# An antibody Fv against a DUF3343 domain-containing protein

The starting design was an antibody Fv that sat across the loops, strands and helices of a DUF3343 domain-containing protein from Eubacteriales.

Target sequence: MRKKELRVIVSFSTTTQAIAMEEAAVSEGLEGRLIPIPLQITADCGLAWSEPVRTKEVLEKVLEEKHLEYDRMTELVI

Starting design: VH: EVKLVESGGGLVQPGGSLKLSCAASGITISDYMMSWVRQTPEKRLEWVAYITRSNGYIYYPDTVKGRFTISRDNAKNSLYLQMSSLRSEDTAMYYCARDDYDYDYDYPMAVWGAGTTVTVSS VL: DIQMTQSPSSLSASLGGKVTITCKASQDIRGLYAWYQHKPGKGPRLLIQYGGTLGPDIPSRFTGSGSGRDYSFSISNLEPEDIAIYYCLQTMRGDTFGGGTQLEIK

In silico complex, binder last:
């Protein structure tokens, strides 16, 4: 059973946004991954991006530079 | 077994240049975030650079920014640190380190080499 | 920059005993810490990270905890191979190590 960690969670309004995020993340070499959206978050898309806090600054730069659309970004223990 | 082996250290004059290498075995180095960390003669550990997976993003502290360049050669499965404009305060043991992860956890700098010594002296 | 003030800088303890080392962060790091062991001639060894999770192959006599700005690390049942320098690390923003603690076994 997995122990929970503090993660940066990015939620999306559409599956298209989530896929675009994943494509950019693979291209840029981000440390995170797509996960099922945590229960603590209400969003229209059932996928979220989970990133280590250690690389949050990289994630923010990728979101900005690639003009990626997302719903919200929050830090959760999951 | 995962193994990281640093090389290329030595004695260099202030203002000089030196290129450190970190050869990896047992892993594909481009799949991991990699770091350089140094231990000063005063036994302080200082982060020097990191590069995210697949050569995505590179970060340096202000103390070395503009003077040091981290890079990766996937064909040789090796990480590099190009150092220029060297100063006496750059004297240290330099380590390469790899993050680890399993399905459940990210482990910061879980695998380290044994280091290579850089001495900057007139 | 987030500073990690590690205490004490050195300590001495008996075999089979227990020691505790602390790090205080200059700001809230939300539990994003790690502890490393460093012996001469080797690279540092990851002992513990977030939530007190042990690194690979690390025995449970090493423990870590803390929240906010205050973090602690303990070694129980001290063994001769525990002679080393120990460092805390914060990973909240950048990577900043504490100043180190030299452990001696008497």
């Amino acid at each position: 059973m997995r122990k929970k960690e503090l993660r940066v969670i990015v939620s999306f309004s559409t599956t298209t946004q989530a896929i675009a995020m994943e494509e950019a993340a693979v291209s840029e070499g981000l440390e995170g991954r797509l996960i099922p959206i945590p229960l603590q978050i209400t969003a229209d898309c059932g996928l979220a991006w989970s990133e280590p806090v250690r690389t949050k600054e990289v994630l923010e730069k990728v979101l900005e530079e690639k003009h990626l659309e997302y719903d919200r970004m929050t830090e959760l223990v999951i | 077994e995962v193994k990281l082996v640093e090389s290329g250290g030595g004695l260099v004059q202030p203002g000089g240049s030196l290129k450190l290498s970190c050869a990896a075995s047992g892993i594909t180095i481009s799949d991991y975030m990699m770091s350089w960390v140094r231990q000063t003669p005063e036994k302080r550990l200082e982060w020097v650079a990191y590069i995210t997976r697949s050569n995505g993003y590179i970060y340096y502290p202000d103390t070395v920014k503009g003077r040091f360049t981290i890079s990766r050669d996937n064909a040789k499965n090796s990480l590099y640190l190009q150092m220029s404009s060297l100063r006496s305060e750059d004297t240290a043991m330099y380590y390469c380190a790899r993050d680890d992860y399993d399905y459940d956890y990210d482990y910061p700098m879980a695998v380290w080499g044994a280091g290579t010594t850089v001495t900057v002296s007139s | 920059d987030i500073q990690m003030t590690q205490s004490p800088s050195s300590l001495s303890a008996s075999l089979g005993g227990k020691v505790t080392i602390t790090c205080k962060a200059s700001q809230d790091i939300r539990g994003l810490y790690a502890w490393y062991q460093h012996k001469p001639g080797k690279g540092p060894r990851l002992l513990i990270q977030y939530g007190g999770t042990l690194g690979p192959d690390i025995p449970s006599r090493f423990t870590g905890s803390g929240s906010g700005r205050d973090y602690s690390f303990s070694i129980s049942n001290l063994e001769p191979e525990d002679i080393a320098i120990y460092y805390c690390l914060q990973t909240m923003r950048g990577d900043t190590f504490g100043g180190g603690t030299q452990l001696e076994i008497k």

All structures and binding effects described here were predicted by computer, not measured. Binder residues carry H: or L: for the heavy or light chain, target residues have no prefix, and numbering is sequential along each chain.

CDR-H2 lay against target residues Glu28 to Glu31 and the helix bearing Val58. CDR-H3 reached the target's N-terminal segment, while the light chain covered Glu5, Leu6 and Val53. Both chains met at the target's Arg54, which formed salt bridges with H:Asp99 and L:Asp95.

## The CDR2 loops and the site around Arg54

The first variant carried H:G56I, replacing a glycine that only grazed Glu28. It ranked below the baseline, the best design so far, for predicted binding. Isoleucine made no closer contact, although H:Ser54 gained a hydrogen bond to the Glu28 backbone and H:Met33 left Thr55. The loop may have needed glycine's conformational freedom.

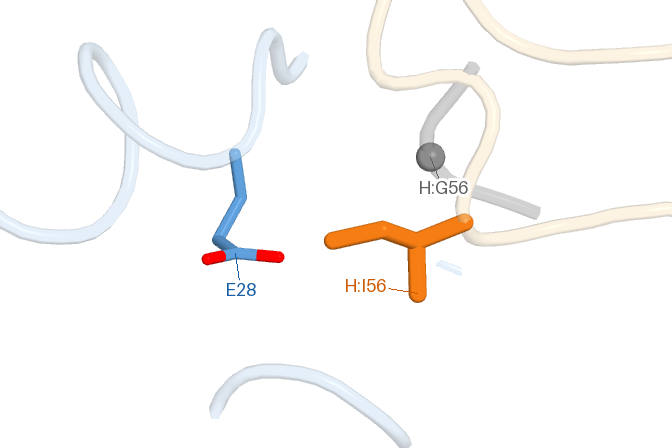
H:G56I near Glu28, with the earlier binder laid onto the new pose, the old side chain gray, the new one orange and the target's residues blue. Throughout, dashed lines are the polar contacts of just the one model drawn; the discussion ignores those that don't recur across predictions.

L:Y50R replaced a ring that rested on Glu5 and Leu6. With this edit, binding was predicted to weaken. No reliable pose emerged, but arginine was plausibly a poor substitute for a flat packing surface, even beside a glutamate.

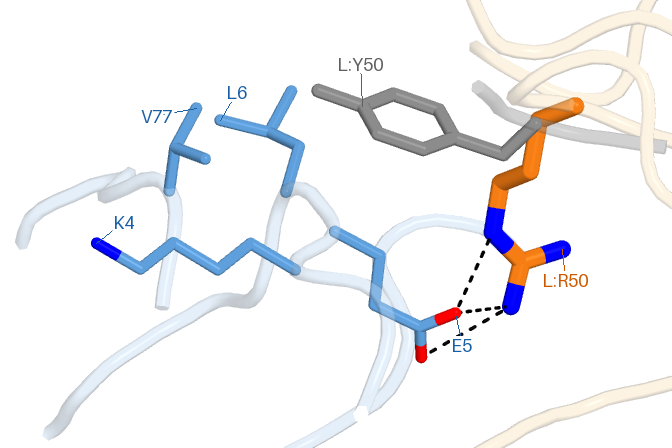
L:Y50R with target residues Lys4, Glu5, Leu6 and Val77.

H:R53N shortened an arginine that paired with Glu31 and hydrogen-bonded to the backbone of Gly29 and Leu30. In the predictions, it lost to the baseline by a wide margin. The complex could not be placed with confidence; asparagine probably lacked the reach to lie along this loop.

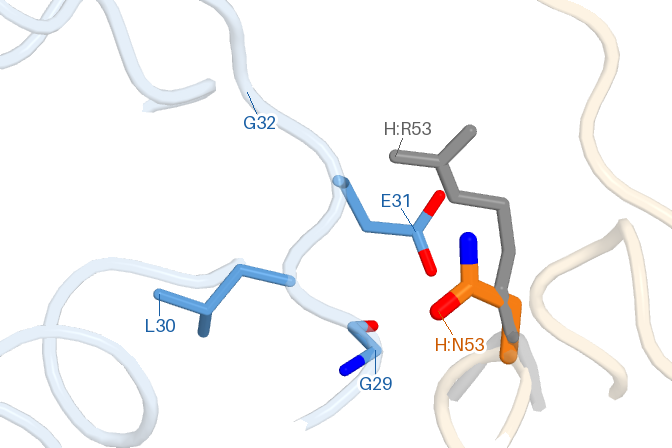
H:R53N beside the target's Gly29 to Gly32.

L:D95S removed a carboxylate that paired with Arg54. The change seemed to hurt predicted binding badly. The pose became uncertain, perhaps because a small, neutral serine could not balance the arginine's charge.

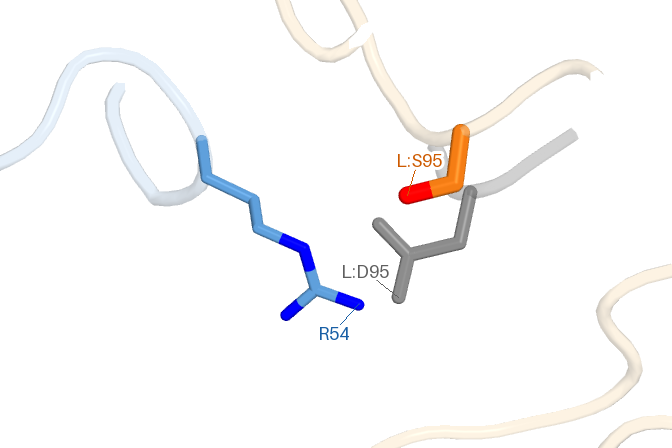
L:D95S with the target's Arg54.

## The light chain at Leu6, Val53 and Glu75

L:L32I and L:M92Y were tried together. The leucine had touched Leu6 and Val53, while the methionine scarcely reached Val53. Predicted affinity improved, and both edits entered the baseline. L:Ile32 kept the same partners, and L:Tyr92 lay against Val53 and Glu75, hydrogen-bonding to the latter. This broader contact may have outweighed losses elsewhere, including the H:Arg53 salt bridge, but neither edit was tested alone.

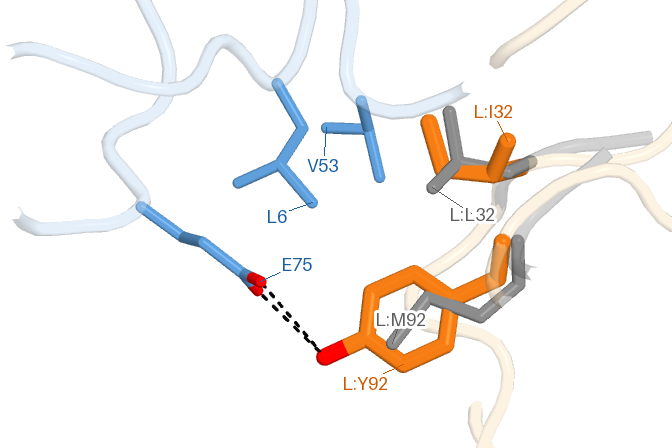
L:L32I and L:M92Y with target residues Leu6, Val53 and Glu75.

L:Y92L then exchanged the tyrosine on Val53 and Glu75 for a branched aliphatic residue. The computed verdict was far worse. Leucine still touched Val53 but lost Glu75, and H:Tyr103 lost a backbone hydrogen bond to Arg33. Hydrophobicity alone apparently could not replace a broad ring.

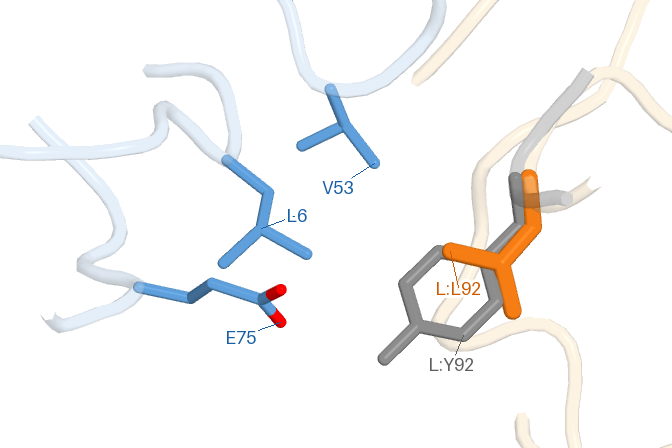
L:Y92L with target residues Leu6, Val53 and Glu75.

## The helical face and neighboring loops

H:Y57D was combined with L:Q49I. The tyrosine had contacted Glu28, Val58, Lys61 and Val62 and hydrogen-bonded to Glu65; the framework glutamine only brushed Glu5. Against the baseline, the variant ranked far lower for predicted binding. It gave no dependable pose. Putting a carboxylate among valines and glutamates was the likelier cause, although the edits were not separated.

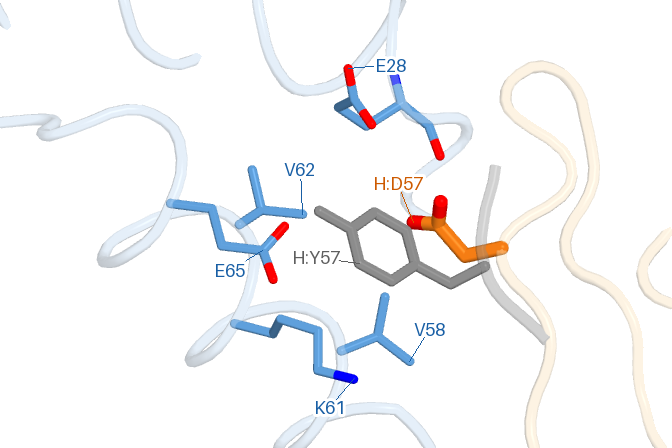
H:Y57D laid onto the earlier design's pose, with target residues Glu28, Val58, Lys61, Val62 and Glu65.

H:Y103F and L:D95E altered a tyrosine that lay against Arg33, with a backbone hydrogen bond, and the aspartate paired with Arg54. With both introduced, binding was expected to weaken. Glutamate preserved the salt bridge, whereas phenylalanine nearly lost Arg33. Either that loss or the fit of the longer acid could have been responsible.

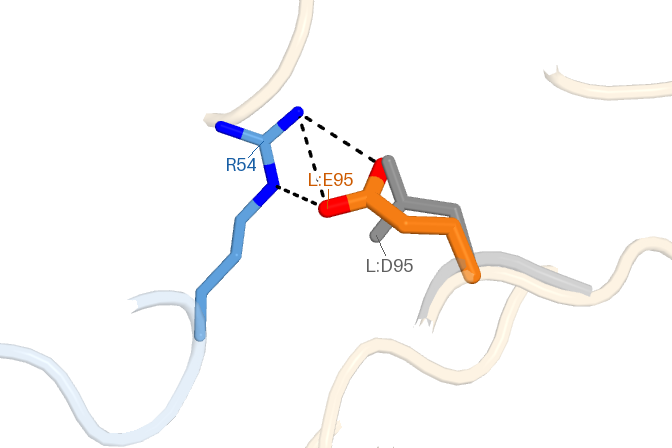
L:D95E with the target's Arg54.

H:S54I enlarged a serine that hardly reached Gly29. It was predicted to beat the baseline and was kept. Isoleucine settled against Gly29, and neighboring H:Asn55 gained a hydrogen bond to Glu28, though H:Asp104 lost a salt bridge to Arg2. Glycine leaves its backbone exposed, which probably gave the larger side chain a surface to cover.

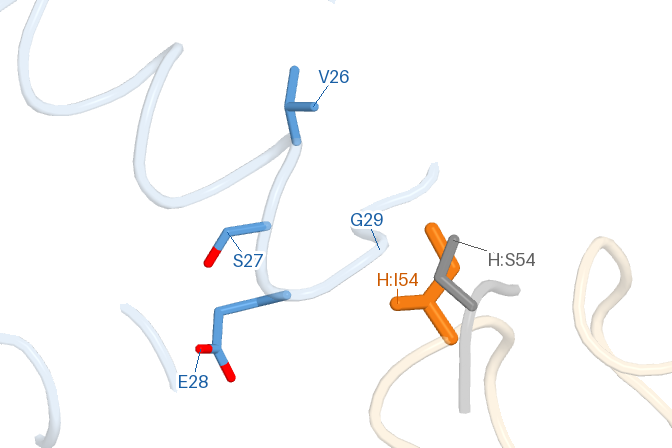
H:S54I beside the target's Val26 to Gly29.

H:N55H replaced the asparagine that now touched and hydrogen-bonded to Glu28. The change seemed to help modelled binding and was carried forward. Histidine retained those interactions and added a hydrogen bond between the backbones, suggesting that it seated the loop more snugly.

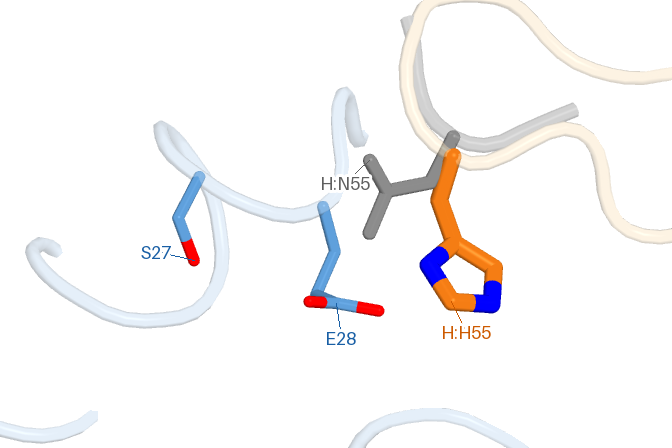
H:N55H with target residues Ser27 and Glu28.

## Charged contacts of the CDR3 loops

L:T91S and L:R93D changed a threonine resting on Arg54 and an arginine that paired with Glu75 but lay near positively charged Lys56. Predicted affinity was about the same, and the baseline stood. Serine still touched Arg54, while aspartate found no stable partner. Relief of repulsion may have offset the lost salt bridge.

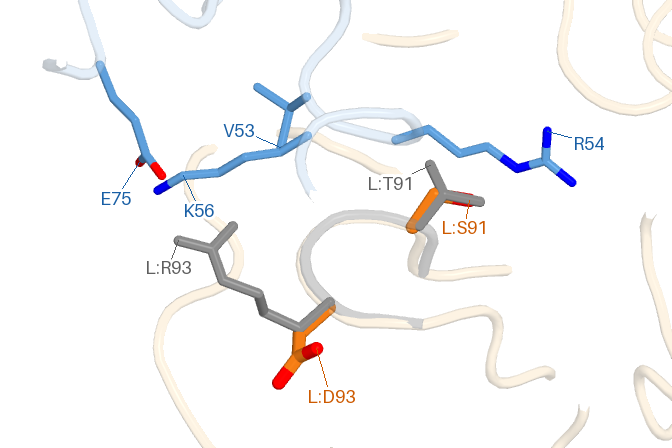
L:T91S and L:R93D with target residues Val53, Arg54, Lys56 and Glu75.

H:D104E accompanied H:D106Y. H:Asp104 had skimmed Met1 and Arg2; H:Asp106, though close to acidic Glu5, had paired with Arg7 and touched Pro52. The prediction was far worse binding. H:Glu104 contacted Arg2 and made a backbone hydrogen bond to Arg7, and H:Tyr106 lay on Pro52 and Arg54. These contacts apparently did not repay the lost Arg7 salt bridge, though either edit could have contributed.

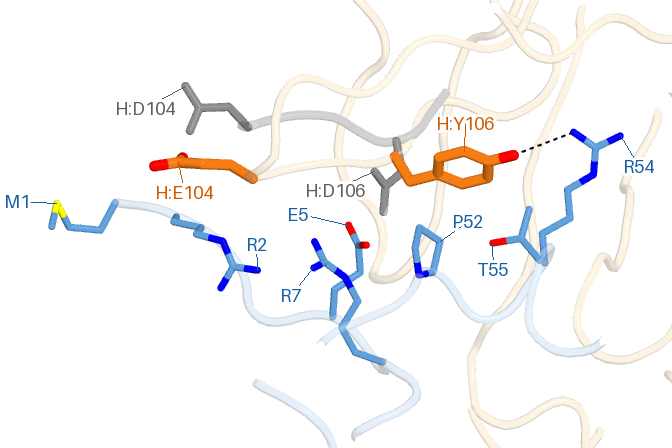
H:D104E and H:D106Y with target residues including Arg2, Glu5, Arg7, Pro52 and Arg54.

## Packing from Pro52 to Val62

H:M33L and H:T52S shortened or trimmed side chains touching Thr55 and Val58, respectively. The variant ranked higher for predicted binding and became the baseline. H:Ser52 kept Val58, while H:Leu33 made only glancing contacts. H:Ser35 gained a hydrogen bond to Arg54, but H:Arg53 lost its salt bridge to Glu31. These mixed changes did not clearly explain the gain.

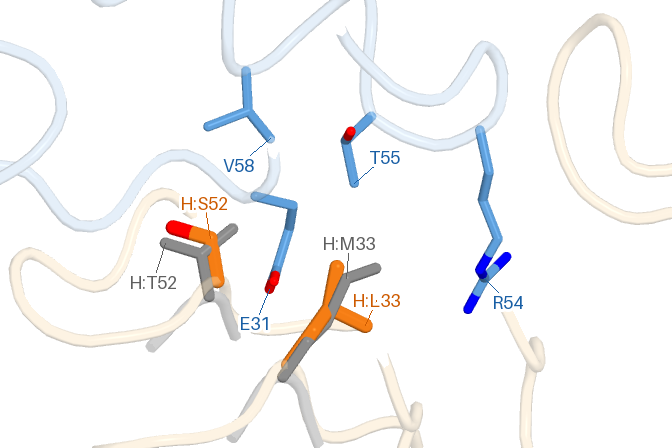
H:M33L and H:T52S with target residues Glu31, Arg54, Thr55 and Val58.

H:Y57N and L:I32Y replaced the tyrosine spanning Glu28, Val58, Lys61 and Val62 and the isoleucine on Leu6 and Val53. Together they were predicted to weaken binding greatly. No trustworthy pose remained. Lost packing on the helix, crowding near Leu6, or both could have been the cause.

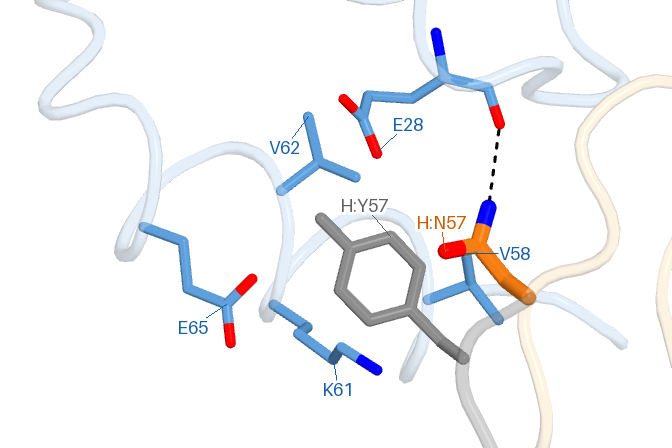
H:Y57N with target residues Glu28, Val58, Lys61, Val62 and Glu65.

H:Y101D removed a ring lying against Glu31 and Pro52. It lost heavily to the baseline on computed binding. Its placement was uncertain, but aspartate probably sacrificed packing while bringing negative charge toward Glu31.

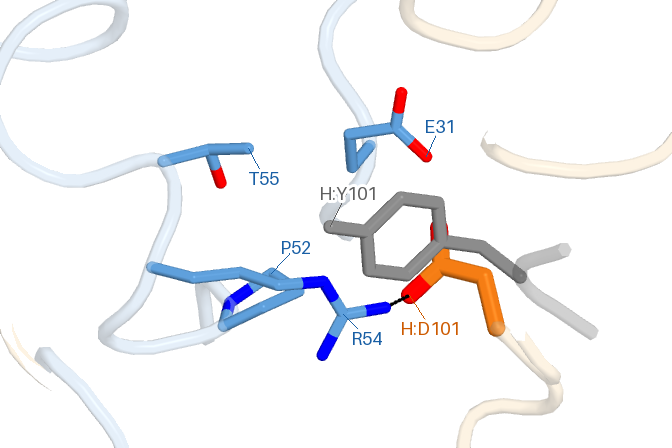
H:Y101D with target residues Glu31, Pro52, Arg54 and Thr55.

## Polar contacts at Glu75

L:R30S replaced an arginine that touched Leu6 and formed a salt bridge with Glu75. The change seemed to do little to predicted binding and was not kept. Serine only grazed Leu6, so the bridge was apparently dispensable, perhaps because L:Arg93 could also pair with Glu75.

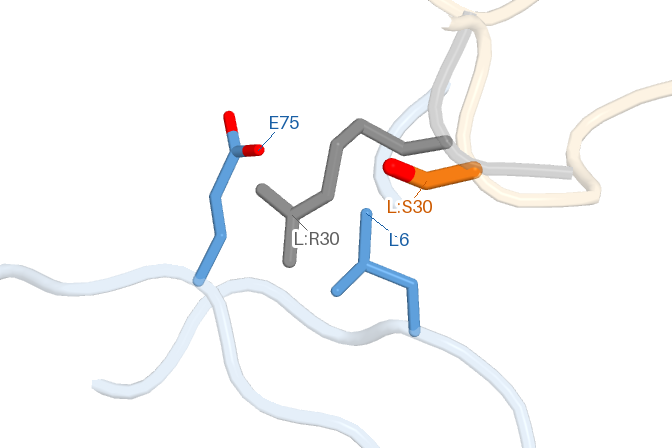
L:R30S with target residues Leu6 and Glu75.

L:Y92F removed the hydroxyl from a tyrosine that covered Leu6 and Val53 and hydrogen-bonded to Glu75. Predicted affinity was roughly maintained, and tyrosine stayed. Phenylalanine lost Glu75 but kept Leu6 and Val53. Set beside the leucine variant, this suggested that the ring mattered more than its hydrogen bond.

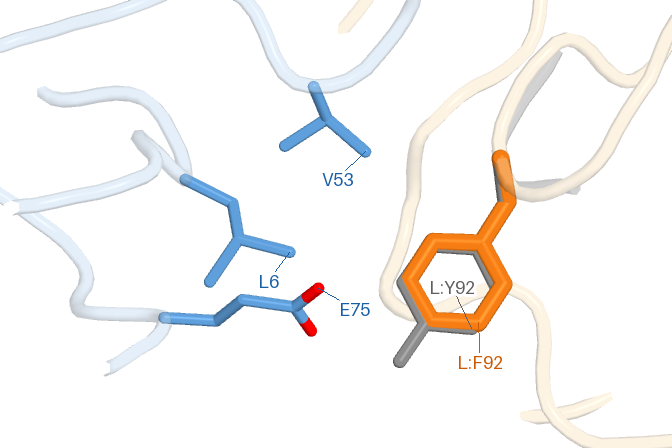
L:Y92F with target residues Leu6, Val53 and Glu75.

## The whole interface

The best design carried H:M33L, H:T52S, H:S54I, H:N55H, L:L32I and L:M92Y. It ranked far above the start for predicted binding, with a confidently modelled interface.

Final design: VH: EVKLVESGGGLVQPGGSLKLSCAASGITISDYLMSWVRQTPEKRLEWVAYISRIHGYIYYPDTVKGRFTISRDNAKNSLYLQMSSLRSEDTAMYYCARDDYDYDYDYPMAVWGAGTTVTVSS VL: DIQMTQSPSSLSASLGGKVTITCKASQDIRGIYAWYQHKPGKGPRLLIQYGGTLGPDIPSRFTGSGSGRDYSFSISNLEPEDIAIYYCLQTYRGDTFGGGTQLEIK

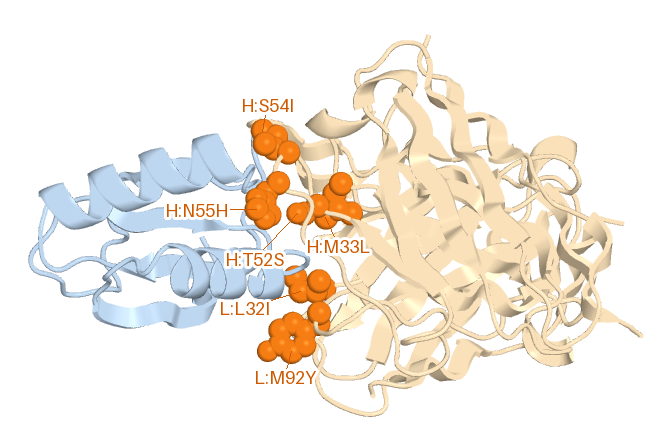
The final complex, with the target pale blue, the binder pale orange and side chains that differ from the start as orange spheres.

The predictions favored aromatic rings at L:92 against Leu6 and Val53, at L:50 against Glu5, and at H:101 against Glu31 and Pro52. H:Tyr57 on the Val58 helix probably belonged with them, although it was only edited in pairs. Along Glu28 to Glu31, they favored a long arginine at H:53, isoleucine at H:54 and a hydrogen-bonding histidine at H:55, with H:Leu33 and H:Ser52 preferred together nearby.

They also favored acidic partners for the target's arginines, most clearly L:Asp95 for Arg54 and less certainly H:Asp106 for Arg7. Individual polar contacts to Glu75 appeared optional. The changes to avoid were adding bulk at H:Gly56, shortening H:Arg53, neutralizing L:Asp95, and trading the packing rings for charged or smaller nonaromatic side chains.